An antibody Fv against a C2H2-type domain-containing protein from Actinoplanes

The starting design is an antibody Fv that sits across a strand and its neighbouring loop on a C2H2-type domain-containing protein from Actinoplanes, possibly a single domain of it. All structures here, and all verdicts on whether a substitution strengthens, weakens or maintains binding, come from computation rather than measurement.

Target: MREAVVPYDCADCGHDATAAFGELLLHGRLHWSLSHACAAGPIEACGRDESPTGLRQALLDQCGTYHLRLLSGDHVRVMKVLRDRGTSLRDIPAAVAALRDPGLPGTEAELRLLATHLAAIGATVRLERPG

Starting design: VH: QVQLLESGGKLVKPGGSLRLSCAASGFTISDYRMIWIRQAPGKGLEWISYIKANNDNAIYADSLMGRFTISRDNAKNSLYLQMNSLRTEDTAVYYCARAETELINPLSYEVYIDHWGQGTLVTVSS VL: DIVMTQSPLSLPVTPGEPASISCRSSQSLLSKTGNNYLEWYLQKPGQSPQLLIYLASNRFSGVPDRFSGSGSGTDFTLKISRVEAEDAGVYYCMQNHKTPYTFGGGTKVEIK

Predicted complex (target, then binder):
Amino acid sequence: MREAVVPYDCADCGHDATAAFGELLLHGRLHWSLSHACAAGPIEACGRDESPTGLRQALLDQCGTYHLRLLSGDHVRVMKVLRDRGTSLRDIPAAVAALRDPGLPGTEAELRLLATHLAAIGATVRLERPG
Amino acid sequence: QVQLLESGGKLVKPGGSLRLSCAASGFTISDYRMIWIRQAPGKGLEWISYIKANNDNAIYADSLMGRFTISRDNAKNSLYLQMNSLRTEDTAVYYCARAETELINPLSYEVYIDHWGQGTLVTVSS
Amino acid sequence: DIVMTQSPLSLPVTPGEPASISCRSSQSLLSKTGNNYLEWYLQKPGQSPQLLIYLASNRFSGVPDRFSGSGSGTDFTLKISRVEAEDAGVYYCMQNHKTPYTFGGGTKVEIK
């Protein structure tokens, strides 16, 4: 699991502390975790699907932006996958275009989930590492 | 009903020792950060110490280092302040307080005092 | 230690009039996560202190909306839009940004 280091306000360690934030794919769902190593014992939080505001950007900034490329696949089926994951009808043409070239940007876990859904409809994809 | 009742304040000679007690009711003391705060006569409030929830790690004001010890007895649901080497400037009303924790977002939480005892007077005089 | 300076030291107020109390800290109370760790307390005559405001501007449960807190960094203000007799007492700001936690010297509000 790739992790970003983010600021954390700890009443014991001080408001200059840090926490580790990460995303992972479990049982077909996106999970996130946050942990702060404190002398008084670890403080942890986690959740599913939607990461807390701003924390996904920390993963992109520190761990790099991945890109998912669509190599082949039925256009209508791809559009349905994007719609089913929450892309508005207005934005679908741009999202499909980005998926083909230069690749849809995102975190590793987020894009692996999308890749799973695209593979299920018979599409061929490539997950491209940063840099 | 949350209640905090301090006791043990009395007249003590300089150099003496004294233990203050705070009986808690309406909540389990080990679930909360607990705090001692004092107020010298005619003066403002001064934070002394806190003891963390779920463990007994404690933090003290620098000026009191080595003379005062905060502790609690979970079986008696009570907080204590052991005061040694007392000085005339330690004369004050001593308050027991409970801190509550409020999650702001996953990266931060606030700790604020939601209940105070009524205080116990310690007088250090020859 | 963070020094907290309050003004005025004494504030006589006619009932129904507004009151404003200033608190300045020697260091910023604004954390990297964007929180201002500043609280306001009221100690009424003969009583223990009670919390009014936390995080500079959040009213504690049960505190009337005539109380409001504002400010950021090193400068903070408590306002009472329309002072009532029960508001008499000593008001303290407190920082809980960095140990040791410290209080201001207090502002005595007297109702005339």

Residues are numbered sequentially along each chain, not by an antibody scheme. Antibody residues are labelled heavy or light, and all others belong to the target.

Heavy CDR3 runs along the target strand containing Tyr8 and Asp9. Heavy Leu107 makes a backbone hydrogen bond with Asp9 and lies against Tyr8, Leu34 and Leu55, flanked by heavy Pro106 on Pro52 and heavy Ser108 on Asp9. Heavy Tyr109 reaches to Ala11, and heavy Arg33, Tyr50 and Lys52 gather around Asp12. Light Ser31, Thr33, Asn35 and Tyr37 all hydrogen-bond to Asp9, light Lys32 rests on Pro7, and light Tyr37 and His97 hold His15. Each round modifies the reference, meaning the best design so far.

Round 1. With glutamine in place of light Ser31 and arginine in place of light His97, predicted affinity falls steeply, and the starting design remains the reference. The serine hydrogen-bonds to Asp9, and the histidine both packs and hydrogen-bonds with His15. The variant has no reliable pose, so its contacts are unknown. Longer side chains may not fit these close polar sites, but either substitution could be responsible.

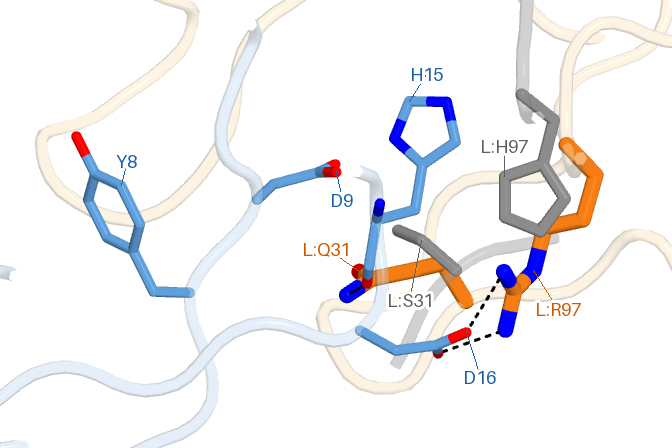
Glutamine at light 31 and arginine at light 97 near Asp9 and His15, with old side chains gray, new ones orange and target residues blue. Only one of the repeated predictions is pictured each time, with dashes for its possible hydrogen bonds; the text goes by what most predictions agree on, which may be fewer bonds.

Round 2. Tyrosine in place of heavy Pro106, together with glutamate in place of light Thr33, is predicted to be very damaging, and both are dropped. Again the complex cannot be modelled with confidence. The threonine lies along Pro7, Tyr8 and Asp9 and hydrogen-bonds to the last, so glutamate would plausibly set one carboxylate against another. The tyrosine could also be too bulky for the proline's spot on Pro52.

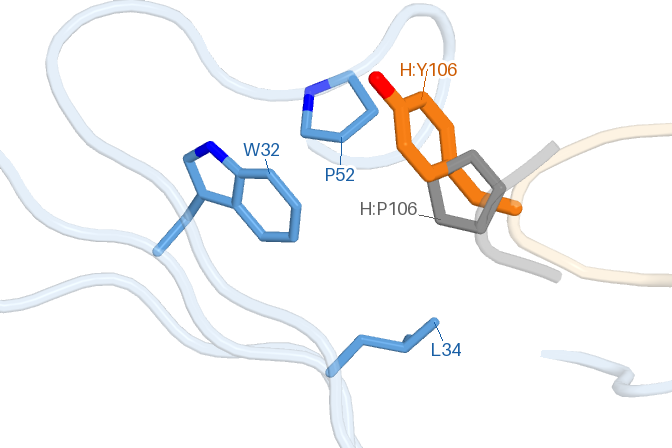
Tyrosine at heavy 106, shown with Trp32, Leu34 and Pro52.

Round 3. Leucine in place of light Lys32 gives a predicted loss, so the lysine stays. Both side chains pack against Pro7, and the contacts alone do not explain the difference. Removing a positive charge from beside an acidic stretch of the target is one possible cause.

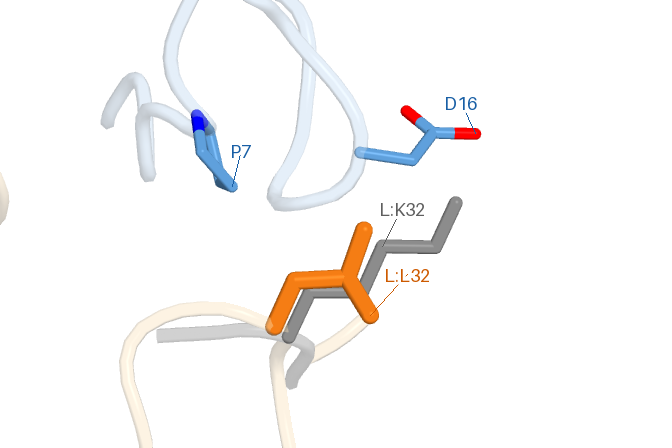
Leucine at light 32, shown with Pro7 and Asp16.

Round 4. With alanine in place of heavy Ser108 and tryptophan in place of heavy Tyr109, the modelled interface improves, and this becomes the reference. Alanine rests on Asp9 as serine does. The tyrosine touches Tyr8, Cys10 and Ala11 and hydrogen-bonds to the Ala11 backbone, whereas tryptophan packs and hydrogen-bonds with Tyr8 and adds a backbone hydrogen bond to Asp9. Heavy Arg33 picks up the Ala11 backbone, while heavy Lys52 loses its salt bridge to Asp12. Closer pairing with the target strand may explain the gain, though the two substitutions cannot be credited separately.

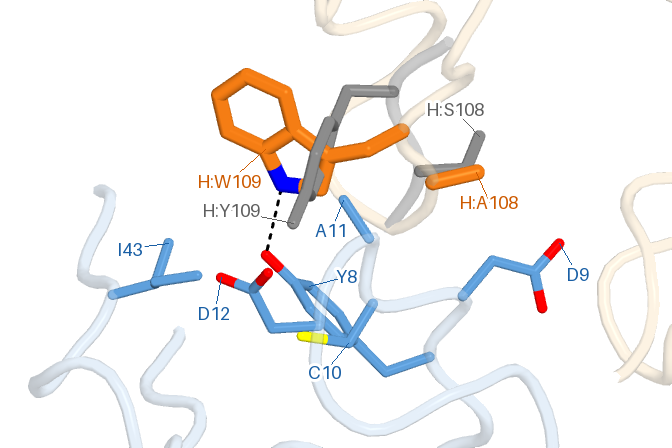
Alanine at heavy 108 and tryptophan at heavy 109, shown with Tyr8, Asp9, Ala11 and Asp12.

Round 5. Lysine in place of heavy Arg33 and leucine in place of heavy Pro106 make predicted affinity rise, and both are carried forward. Lysine keeps the salt bridge to Asp12 and trades the hydrogen bond to Ala11 for packing, which heavy Trp109 now shares. Leucine retains the contact with Pro52 and also reaches Trp32. Covering more nonpolar surface is a reasonable explanation, but the lysine may contribute too.

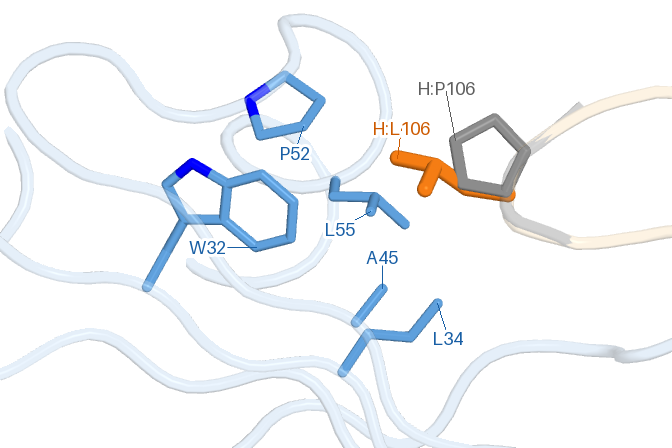
Leucine at heavy 106, shown with Trp32, Leu34, Pro52 and Leu55.

Round 6. Serine in place of heavy Leu106 brings a large predicted loss, and the leucine is retained. Serine still touches Pro52 but falls short of Trp32. As this is the only substitution, it suggests that the site rewards a hydrophobic side chain long enough to span both residues.

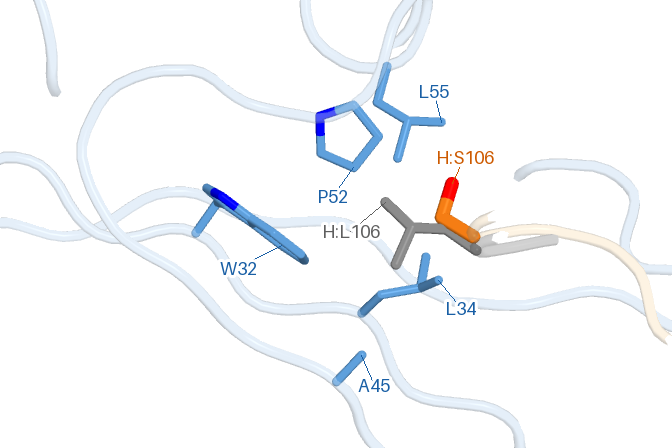
Serine at heavy 106, shown with Trp32, Leu34 and Pro52.

Round 7. Serine in place of light Tyr37 is expected to hurt badly, leaving the reference unchanged. The tyrosine packs on both Asp9 and His15 and hydrogen-bonds to Asp9, while serine offers only a hydrogen bond to His15. Light His97 also loses a hydrogen bond to His15. New packing of light Ser31 on His15 and heavy Leu106 on Leu34 apparently cannot replace a ring that bridges two target residues.

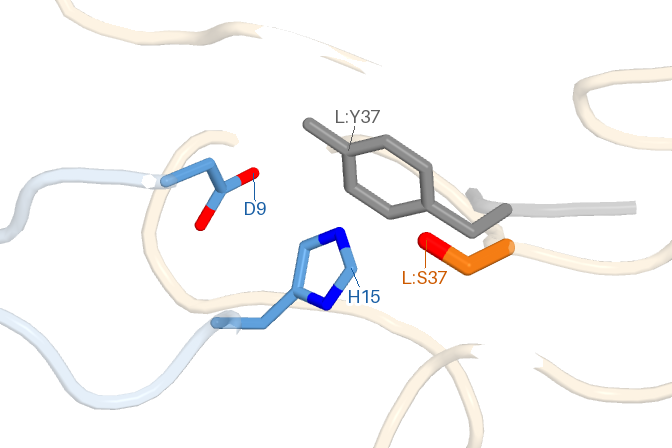
Serine at light 37, shown with Asp9 and His15.

Round 8. With tyrosine in place of light His97, the modelled interface deteriorates, so histidine stays. Tyrosine preserves the packing on His15 and the hydrogen bond made through the antibody backbone, but the side-chain hydrogen bond disappears. An aromatic ring alone seems insufficient, probably because the imidazole puts a nitrogen where His15 can use it.

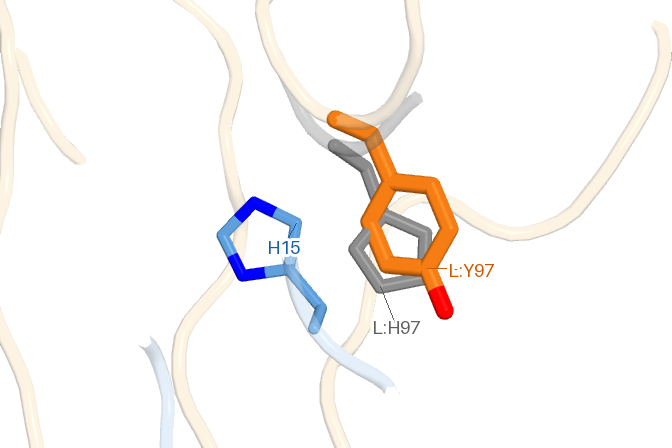
Tyrosine at light 97, shown with His15.

Round 9. Isoleucine in place of heavy Val111 and glutamine in place of light Asn35 are predicted to be tolerated, with no clear change, and the reference is kept. Isoleucine packs on Ala11 just as valine does. Glutamine only grazes Asp9, giving up the asparagine's hydrogen bond. That bond may be dispensable with three other light-chain donors around Asp9, unless the two substitutions offset each other.

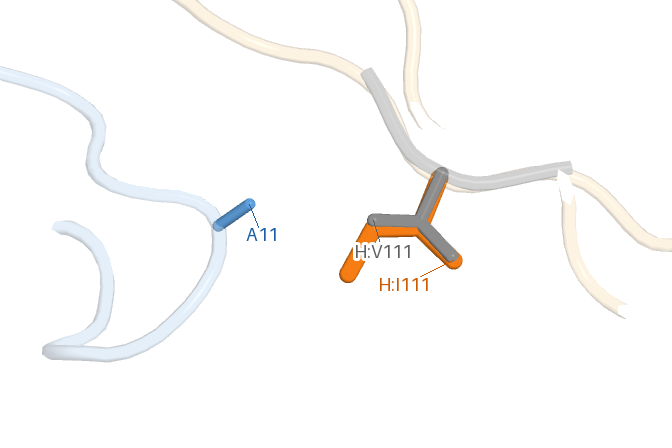
Isoleucine at heavy 111, shown with Ala11.

Round 10. Isoleucine in place of light Lys32 lowers predicted affinity and is not adopted. In the current reference the lysine forms a salt bridge with Asp16 as well as packing on Pro7, and isoleucine keeps only the packing. Taken with the leucine in round 3, this suggests that charge matters here, although the salt bridge does not appear in every model.

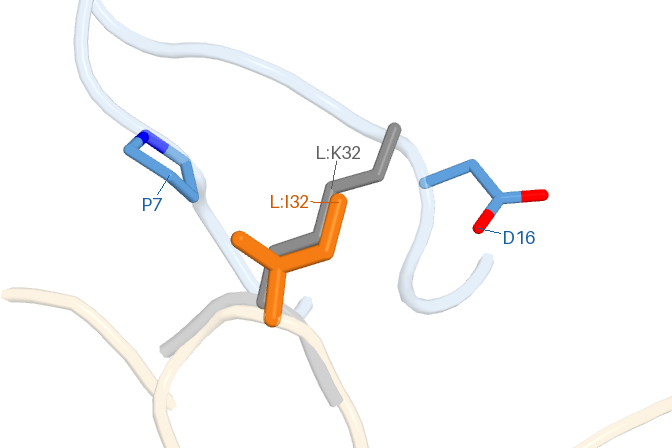
Isoleucine at light 32, shown with Pro7 and Asp16.

Round 11. Glutamine in place of heavy Leu103 is predicted to be advantageous and joins the reference. Neither side chain touches the target consistently, and the only contact change is that heavy Trp109 no longer packs on Ala11. The contacts therefore do not explain the gain, which could be an indirect effect on the CDR3 loop.

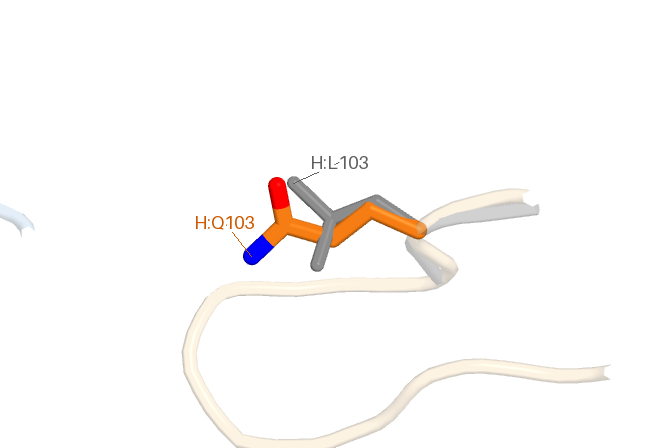
Glutamine at heavy 103, with no target residue close enough to be drawn.

Round 12. With histidine in place of light Tyr37 and tyrosine in place of light Asn96, predicted affinity drops sharply, and neither is kept. Histidine still hydrogen-bonds to Asp9 and packs on His15, but no longer packs on Asp9. Where the asparagine only brushes His15, the new tyrosine packs against it and makes a backbone hydrogen bond, while light His97 loses its own. Lost packing on Asp9 would echo round 7, but the rearrangement around His15 may matter as much.

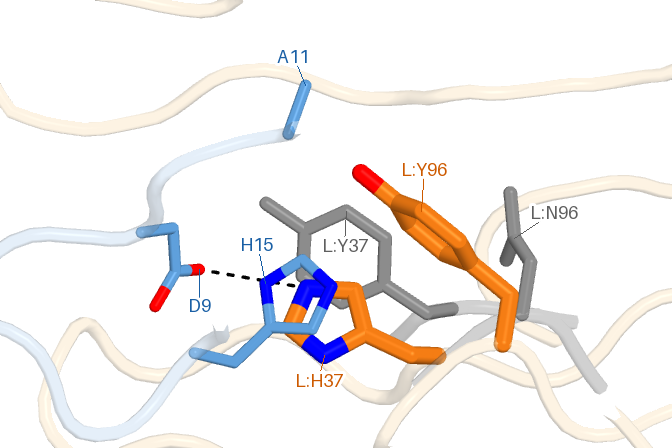
Histidine at light 37 and tyrosine at light 96, shown with Asp9, Ala11 and His15.

Round 13. Phenylalanine in place of heavy Tyr50 and methionine in place of heavy Leu107 give a predicted loss, so the reference stands. By now the tyrosine only skims Ala11 and Asp12, and phenylalanine makes no consistent contact. Methionine keeps the backbone bond to Asp9 and the contact with Leu55, but exchanges Tyr8 and Leu34 for Val6, while heavy Trp109 regains Ala11. Branched leucine may fill this hydrophobic patch better, though removing the tyrosine hydroxyl could also have a cost.

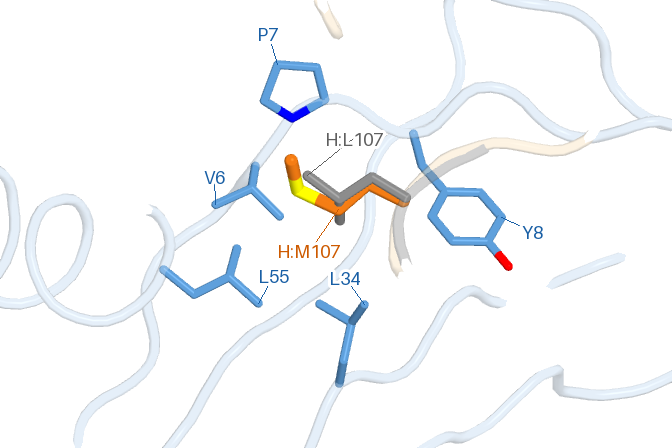
Methionine at heavy 107, shown with Val6, Tyr8, Leu34 and Leu55.

Round 14. Leucine in place of heavy Trp109 is expected to hurt, and tryptophan is retained. Leucine keeps the backbone hydrogen bond to Asp9 and packs on Ala11, but loses both the packing and the hydrogen bond with Tyr8. The indole's broad face and NH donor thus seem to add something beyond strand pairing.

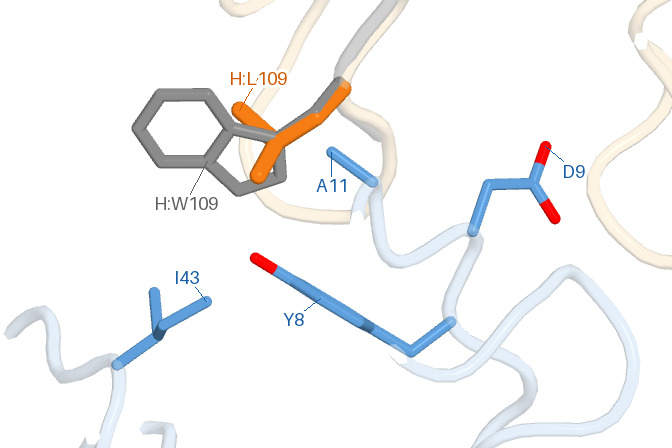
Leucine at heavy 109, shown with Tyr8, Asp9 and Ala11.

The best design overall is the one from round 11, with a confidently modelled interface and predicted binding far better than at the start. It carries heavy Lys33, Gln103, Leu106, Ala108 and Trp109, and its light chain is unchanged.

Final design: VH: QVQLLESGGKLVKPGGSLRLSCAASGFTISDYKMIWIRQAPGKGLEWISYIKANNDNAIYADSLMGRFTISRDNAKNSLYLQMNSLRTEDTAVYYCARAETEQINLLAWEVYIDHWGQGTLVTVSS VL: DIVMTQSPLSLPVTPGEPASISCRSSQSLLSKTGNNYLEWYLQKPGQSPQLLIYLASNRFSGVPDRFSGSGSGTDFTLKISRVEAEDAGVYYCMQNHKTPYTFGGGTKVEIK

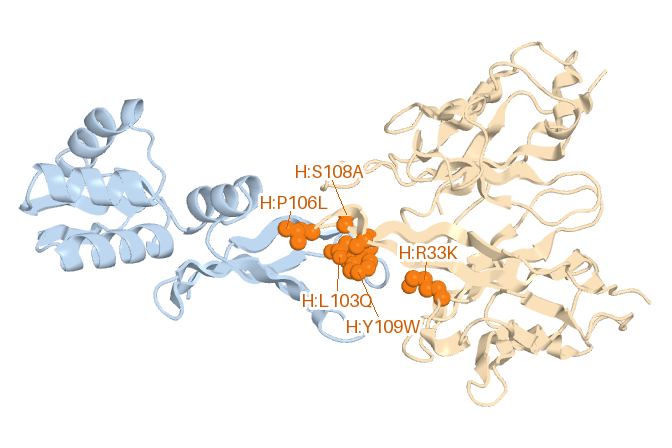
The whole final complex, with the target pale blue, the antibody pale orange and side chains that differ from the start as orange spheres.

For this target, the predictions favor a heavy CDR3 that pairs with the Asp9 backbone and covers the adjacent nonpolar surface. That means leucine at heavy 106 across Trp32 and Pro52, leucine at heavy 107 against Tyr8, Leu34 and Leu55, a small residue at heavy 108, and tryptophan at heavy 109 on Tyr8. The favored designs keep a positive charge at heavy 33 for Asp12 and at light 32 near Asp16. Polar glutamine is preferred to leucine at heavy 103, for reasons that remain unclear.

On the light chain, they favor small hydroxyl donors for Asp9 at positions 31 and 33, tyrosine at 37 bridging Asp9 and His15, and histidine at 97 bonding to His15. They argue against shrinking light 37 or heavy 106, aliphatic side chains at light 32 or heavy 109, and tyrosine at light 97. Longer or acidic replacements at light 31 and 33 also look risky, though that evidence comes only from paired substitutions.